The target was a Nudix hydrolase domain-containing protein from Pseudomonadota.

Target sequence: MTPPVQPGAILVGVGVIILRDGRVLLGERAGAHGAGTWALPGGHLEFGETVADCARREALEETGLVLHDIAPAPYASDVFADAGQHYVTLFVTAQATGTPAVLEPAKCLGWTWCRWSDLPGPLFAPLQSLHASGFVPAGTA

Starting minibinder: MSDYDMAPPLEDENGEIIYLVKTKDGIKLVKGDEEQPPKDPQLAEALQHLWDEYEAEQKRRRR

The two are predicted to dock like this:
């Protein structure tokens, strides 16, 4: 009925930790927000979408990879005061086969398989928050 | 009633506002006149934690 007073809206996203041979897939962001940082495949969660379905959709759209064995990981909450944004990012781990492709070149410069213990920098803030929390994906130590 | 006035709303990919409503069965999502529970346990847990953080902050009112 009456909507709540909105002091600021929160963006909910999904980040997909795609694992292969002890490494995770990262891409260098392009475009205005976070350009030059390294991030996981992912995007905004849509209304009515499950986290797993979002992960599958975003991975397919951005990399062409088809995911399996999707499992939950912790979430991150990041406030970007300069941009007036608050992100809540839900992470999952997943497996995939095949070779990732850059299907959205306006947003991503390329995909690289990285060791979790030796990630490139700088990291996009939600990924930085997850990594700094001490989380380690299974099989990547 | 006033519970969903206590938490910040969410925003979807298209910039549309999604309101949170606290119920006995947990947090529900409301977009326009459409109401849905969270579709999976991971999302439900994150929304509950977000709601709890917001409630804790509101309870920190200054005196």
């Amino acid at each position: 009925m009456t909507p709540p007073v909105q002091p600021g809206a929160i963006l909910v996203g999904v980040g997909v930790i795609i694992l292969r041979d002890g490494r995770v897939l990262l891409g260098e962001r392009a475009g205005a927000h976070g350009a030059g940082t390294w991030a996981l495949p992912g995007g905004h969660l849509e209304f009515g979408e499950t986290v797993a379905d979002c992960a599958r959709r975003e991975a397919l759209e951005e990399t062409g990879l088809v995911l399996h064995d999707i499992a939950p990981a912790p979430y991150a909450s990041d406030v970007f005061a300069d941009a007036g944004q608050h992100y809540v990012t839900l992470f999952v781990t997943a497996q995939a086969t095949g070779t990732p492709a850059v299907l959205e070149p306006a947003k991503c410069l390329g995909w690289t398989w990285c060791r979790w213990s030796d990630l490139p920098g700088p990291l996009f803030a939600p990924l930085q928050s997850l990594h700094a929390s001490g989380f380690v994906p299974a099989g990547t130590a | 009633m006033s519970d969903y006035d206590m938490a910040p709303p969410l925003e979807d990919e298209n910039g549309e506002i999604i309101y949170l409503v606290k119920t006995k069965d947990g947090i529900k999502l409301v977009k326009g006149d459409e109401e849905q529970p969270p579709k999976d346990p991971q999302l439900a847990e994150a929304l509950q934690h977000l709601w709890d953080e917001y409630e804790a902050e509101q309870k920190r009112r200054r005196r």

All structures and binding changes described here were computed, not measured at the bench.

## Trial 1: V30S and Q36R

Swapping V30S and Q36R into the binder's third and fourth strands left predicted affinity about level. Neither design could be placed reliably on the target, so there were no contacts to compare. The starting design remained the incumbent, the best so far.

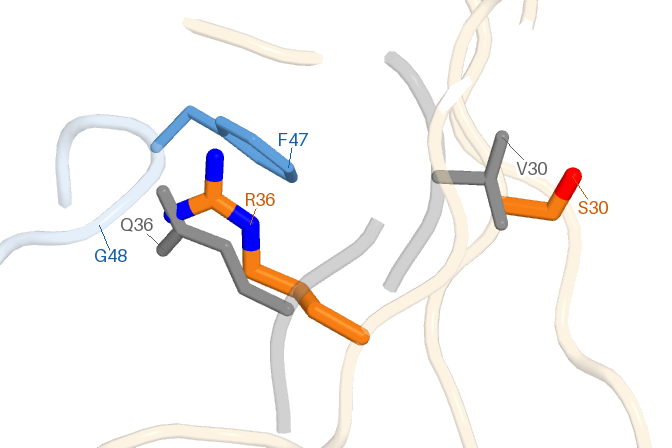
V30S and Q36R with target F47 and G48, showing old side chains in gray, new ones in orange and target residues in blue. The close-ups each come from a single predicted structure, whose polar contacts are dashed; the discussion ignores those that don't recur across predictions.

## Trial 2: V30L

V30L made no real difference to predicted affinity. A larger hydrophobic side chain in the third strand left the binding mode unresolved, and the swap was dropped.

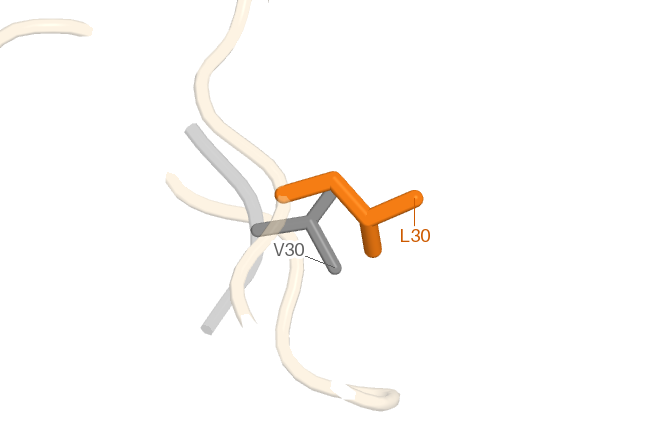
V30L, with no target residue near enough to draw.

## Trial 3: D12M and E13A

With D12M and E13A in the first strand, predicted affinity increased. The binder now had a defined placement: M12 lay against target L45, while A13 touched target H44 and E46 and formed a backbone hydrogen bond with L45.

Methionine plausibly suited the leucine better than aspartate had, and removing two negative charges may have eased repulsion from target E46. Neither swap was tested alone, and both entered the incumbent.

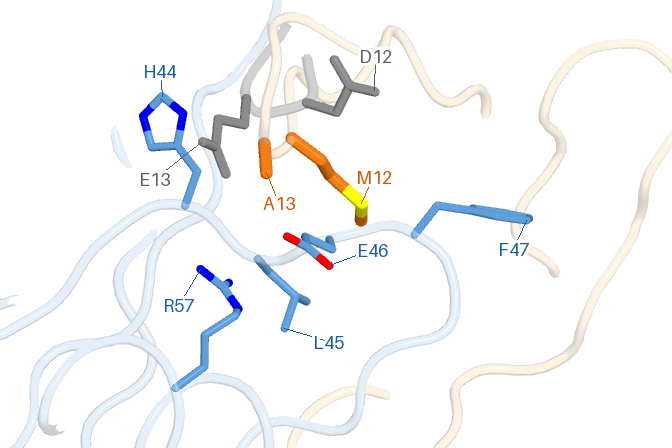
D12M and E13A with target H44, L45, E46, F47 and R57.

## Trial 4: D40E

The loop swap D40E caused a large decrease in predicted affinity. Binder D40 had rested against target V51 and hydrogen-bonded to its backbone; with glutamate, the binder no longer had a dependable placement. Since the charge was unchanged, the site probably depended on aspartate's shorter reach.

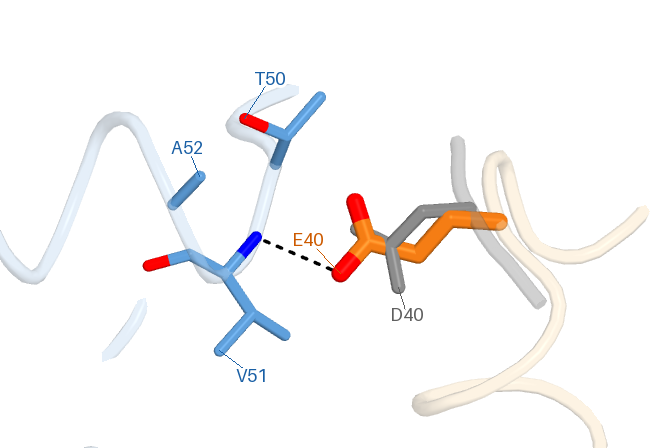
D40E with target T50, V51 and A52.

## Trial 5: E11Q and I18V

Predicted affinity rose with E11Q in the first strand and I18V in the second. Binder E11 had paired its backbone with target I10 and V12 and touched target L11. Glutamine kept the pairing, contacted target V5 and added hydrogen bonds to the backbone of target P4 and Q6. Binder V18 met target F47 as isoleucine had, and binder I17 gained contact with Q6.

An amide can donate hydrogen bonds where a carboxylate cannot, which may have helped, but the swaps' contributions could not be separated. Both were carried forward.

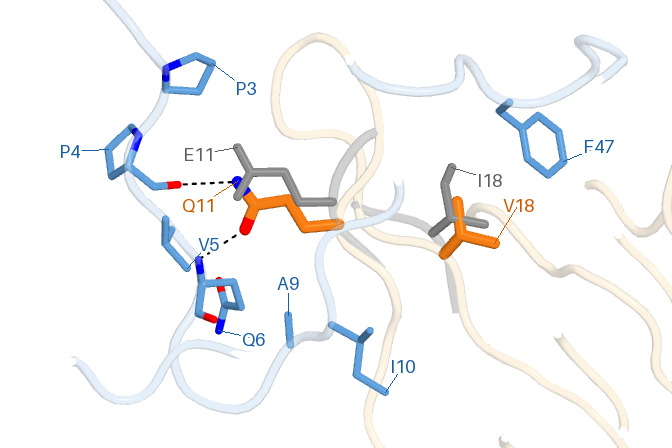
E11Q and I18V with target residues including P4, V5, Q6, I10 and F47.

## Trial 6: L50F

In the binder's helix, L50F decreased predicted affinity. Leucine had leaned on target V88, whereas phenylalanine met target I10. In the binder's loop, K39 lost target G48 and E49 while D40 gained target T50. The bulkier ring may have shifted how the helix and loop sat.

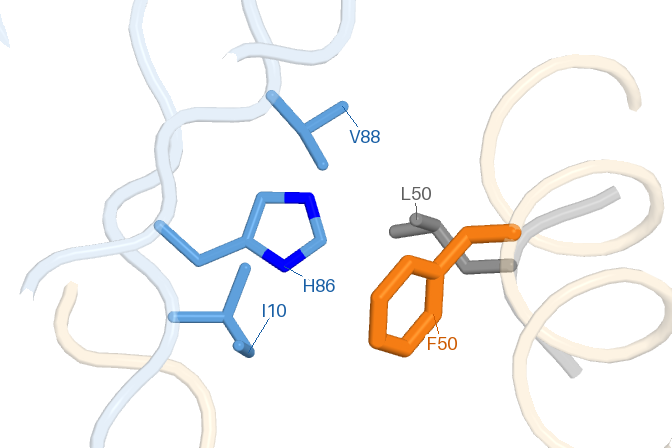
L50F with target I10, H86 and V88.

## Trial 7: L10F

Predicted affinity fell with the first-strand swap L10F. Both side chains contacted target I10 and V12, but binder Q11 lost its backbone bond to V12, and binder Q42 lost target L90. This hydrophobic patch seemed to accommodate a ring only at a cost elsewhere.

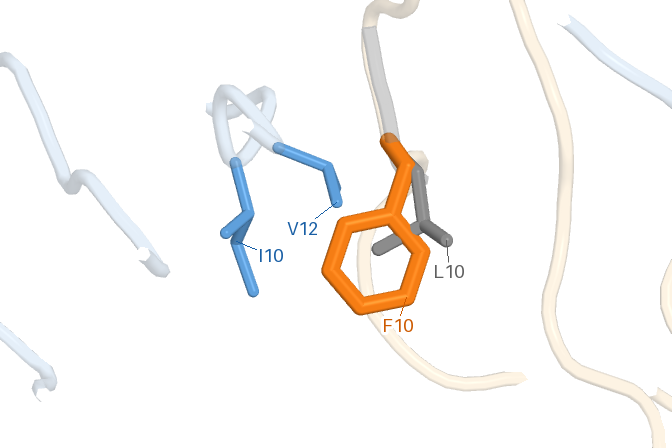
L10F with target I10 and V12.

## Trial 8: L29M

L29M, in the third strand, increased predicted affinity and joined the incumbent. Leucine had only grazed target F47, while methionine settled against it, probably because its longer, flexible chain could reach the aromatic ring. The gain came although binder Q11 lost its backbone bond to target V12 and binder K39 lost target E49.

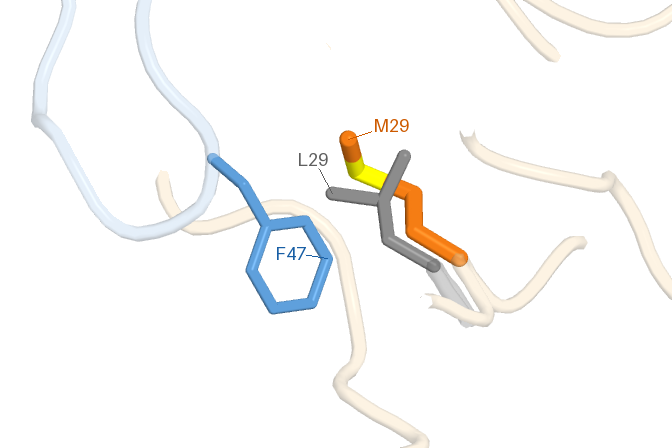
L29M with target F47.

## Trial 9: Q36L

The fourth-strand swap Q36L lowered predicted affinity. Leucine touched target F47 as glutamine had, and binder Q11 regained its bond to target V12. In the binder's helix, however, Q42 traded target L90 for V51, L43 also lost L90, and L50 lost target I10. Extra hydrophobicity beside F47 apparently did not repay the disturbance to the helix.

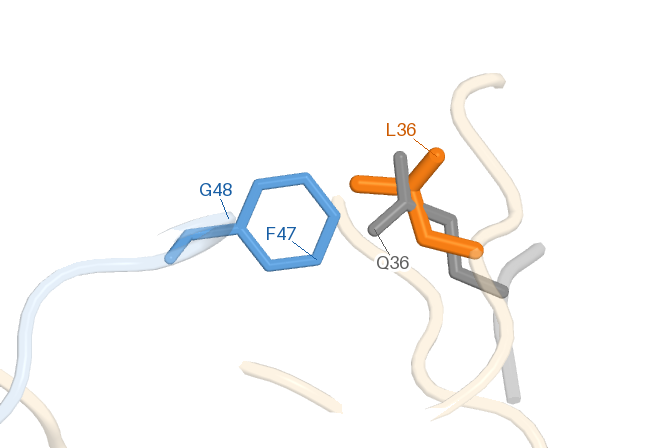
Q36L with target F47 and G48.

## Trial 10: N14Y and M29L

Combining the loop swap N14Y with the reversion M29L decreased predicted affinity. Tyrosine contacted and hydrogen-bonded to target E46, which asparagine had scarcely reached, but leucine gave up the close fit to target F47. Binder E16 also lost its bond to the F47 backbone, and binder Q42 lost target L90. Trial 8 suggested that the reversion contributed; tyrosine's own effect remained unknown.

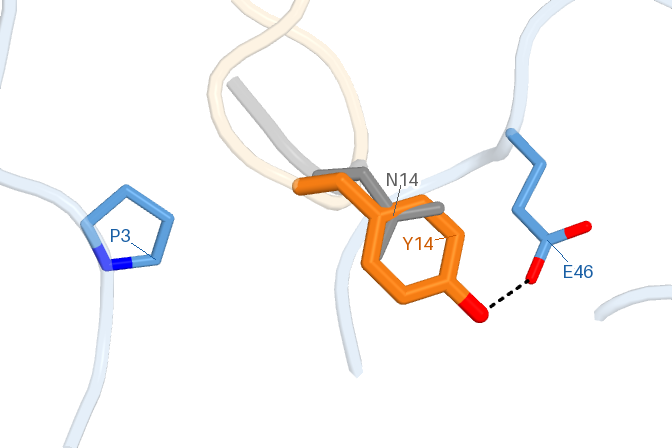
N14Y with target P3 and E46.

## Trial 11: V30I

With V30I in the third strand, predicted affinity declined. Neither side chain made lasting contact with the target. Binder Q11 lost target L11 and binder K39 regained target E49, but these indirect changes did not clearly explain the result.

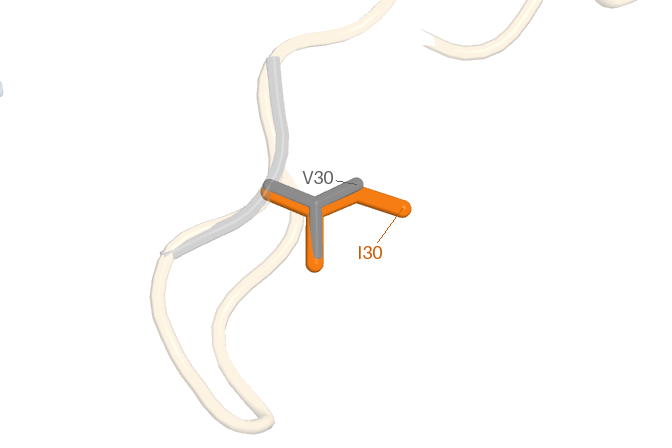
V30I, with no target residue close enough to show.

## Trial 12: D5E

D5E, in a loop near the binder's N-terminus, reduced predicted affinity. Neither acid engaged the target consistently. Binder L43 lost target L90, while binder Q11 and K39 recovered links to target V12 and E49, leaving the cause unclear.

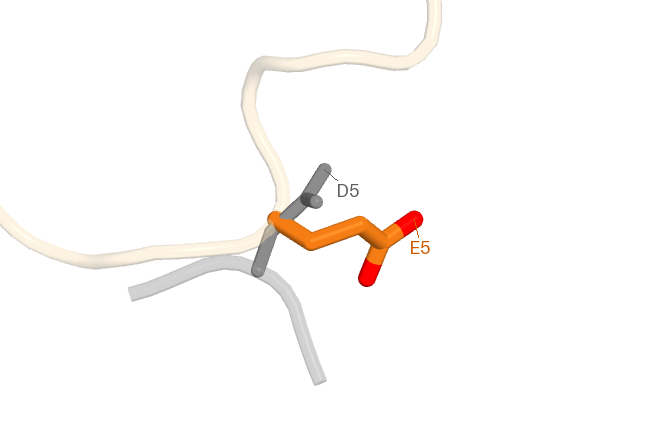
D5E, with no target residue within drawing range.

## Trial 13: L10R and Q11H

Together, L10R and Q11H in the first strand sharply decreased predicted affinity. Binder L10 had nestled against target I10 and V12, while binder Q11 had bonded to the I10 backbone and touched target L11. Neither replacement held a stable contact, and the binder adopted a different placement. Putting charged arginine at a hydrophobic patch was a plausible cause, though histidine may have contributed.

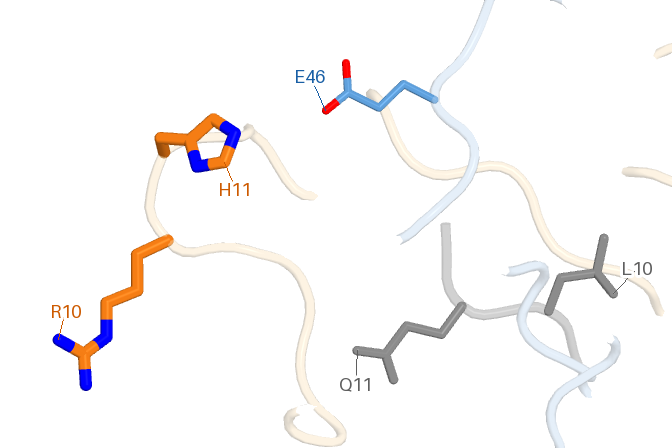
L10R and Q11H with target E46, the old binder overlaid on the new pose.

## Trial 14: V30I and Q36L

Predicted affinity decreased when V30I and Q36L were combined, as it had with each alone. Binder position 30 still lacked a steady partner, and position 36 still touched target F47. Binder Q42 again exchanged target L90 for V51, and binder K39 lost target G48 and T50, suggesting a poorer fit of the loop and helix.

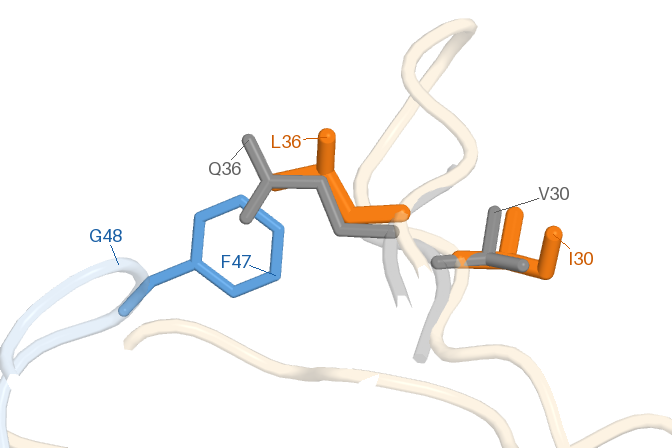
V30I and Q36L with target F47 and G48.

## Trial 15: I17L

I17L, in the second strand, left predicted affinity essentially unchanged. Both isomers lay against target Q6, so their branching seemed to matter little here. The incumbent kept isoleucine.

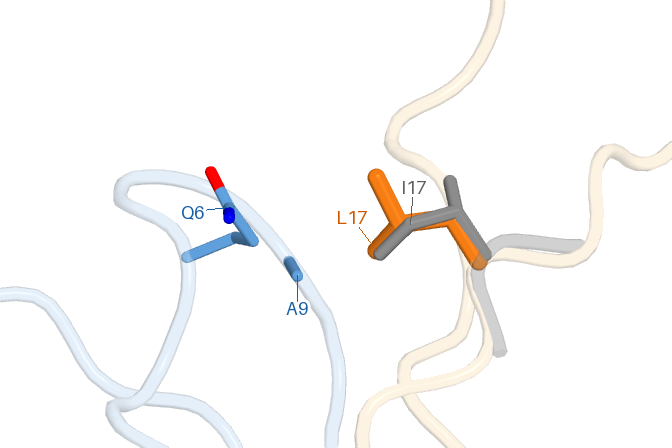
I17L with target Q6 and A9.

## Trial 16: Q36W

Q36W produced a steep drop in predicted affinity. Tryptophan kept the contact with target F47, and binder Q11 regained its bond to target V12. However, binder D40 no longer rested against target V51, and binder Q42 and L43 both lost target L90. Like leucine, this hydrophobic replacement appeared to unsettle the helix, and its greater bulk may explain the heavier penalty.

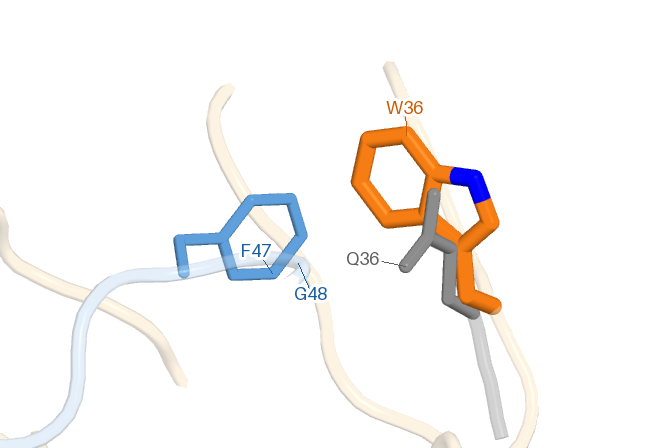
Q36W with target F47 and G48.

## Trial 17: L10I

The first-strand swap L10I decreased predicted affinity. Leucine had spanned target I10 and V12, whereas isoleucine reached only V12. Binder M12 gained target E46, and binder E16 lost its bond to the backbone of target F47. As with phenylalanine, hydrophobicity alone seemed insufficient, pointing to a preference for leucine's shape.

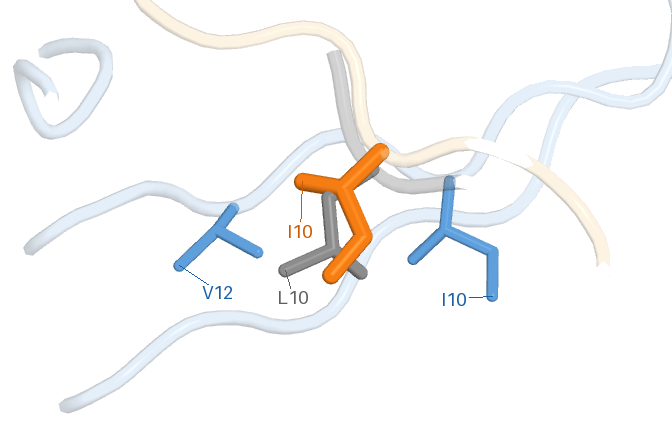
L10I with target I10 and V12.

## Trial 18: P8V

P8V, in the first strand, increased predicted affinity and was kept. Valine only brushed target I10, which proline had contacted more fully. Elsewhere, binder Q11 recovered its backbone bond to target V12, binder M12 gained target E46, and binder K39 regained target E49. Meanwhile, binder L10 lost target I10, binder E16 lost its bond to target F47, and binder M29 drew away from that ring.

Valine favors extended strands and lacks proline's backbone constraint, so it may have improved the strand's fit. Several of these contact changes had also accompanied decreases, so they did not settle the explanation.

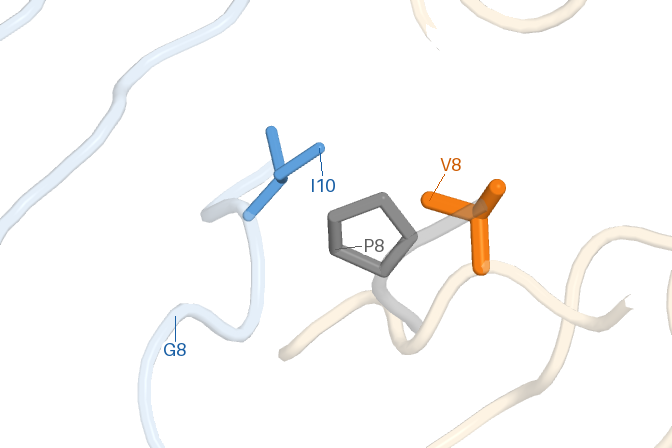
P8V with target G8 and I10.

## The final design

The best design came from trial 18 and carried P8V, E11Q, D12M, E13A, I18V and L29M. Its predicted affinity was far above that of the start, and its interface was modelled with confidence.

Final sequence: MSDYDMAVPLQMANGEIVYLVKTKDGIKMVKGDEEQPPKDPQLAEALQHLWDEYEAEQKRRRR

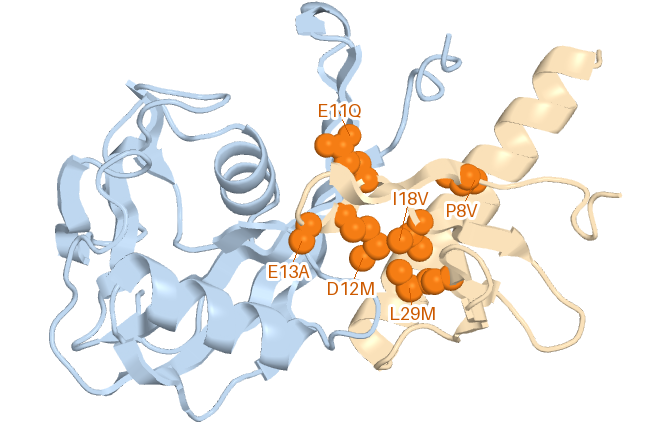
The final complex, with the target in pale blue, the binder in pale orange and side chains that differ from the start as orange spheres.

## What this target wanted

The predictions favored a first strand that paired with the target's backbone: binder P9 with target I10, binder Q11 with target I10 and V12, and binder A13 with target L45. Uncharged side chains suited this stretch of the binder: valine at 8, leucine at 10 against target V12, glutamine at 11, and methionine and alanine at 12 and 13 beside target H44 to E46.

Target F47 was surrounded by binder V18, K31, E34 and Q36, with glutamine preferred over leucine or tryptophan at 36. Methionine was favored at binder position 29, although its F47 contact did not persist. In the binder's loop, K39 lay along target G48 to T50, and position 40 called for the short aspartate that bonded to the backbone of target V51.

The helix supplied the rest. Binder Q42 hydrogen-bonded to the backbone of target A73 and F91, and joined binder L43 and A46 around target L90. Binder H49 bonded to target Y75, and binder L50 covered target I10 and V88. Of these helix positions, only 50 was varied.

The predictions argued against phenylalanine at binder positions 10 and 50, isoleucine at 10, the L10R and Q11H pair, and glutamate at 40. Even the conservative swaps D5E and V30I, with no steady target contact, carried a cost. Every trial that lost a helix contact with target L90 lowered predicted affinity, so a swap was best judged across the whole interface.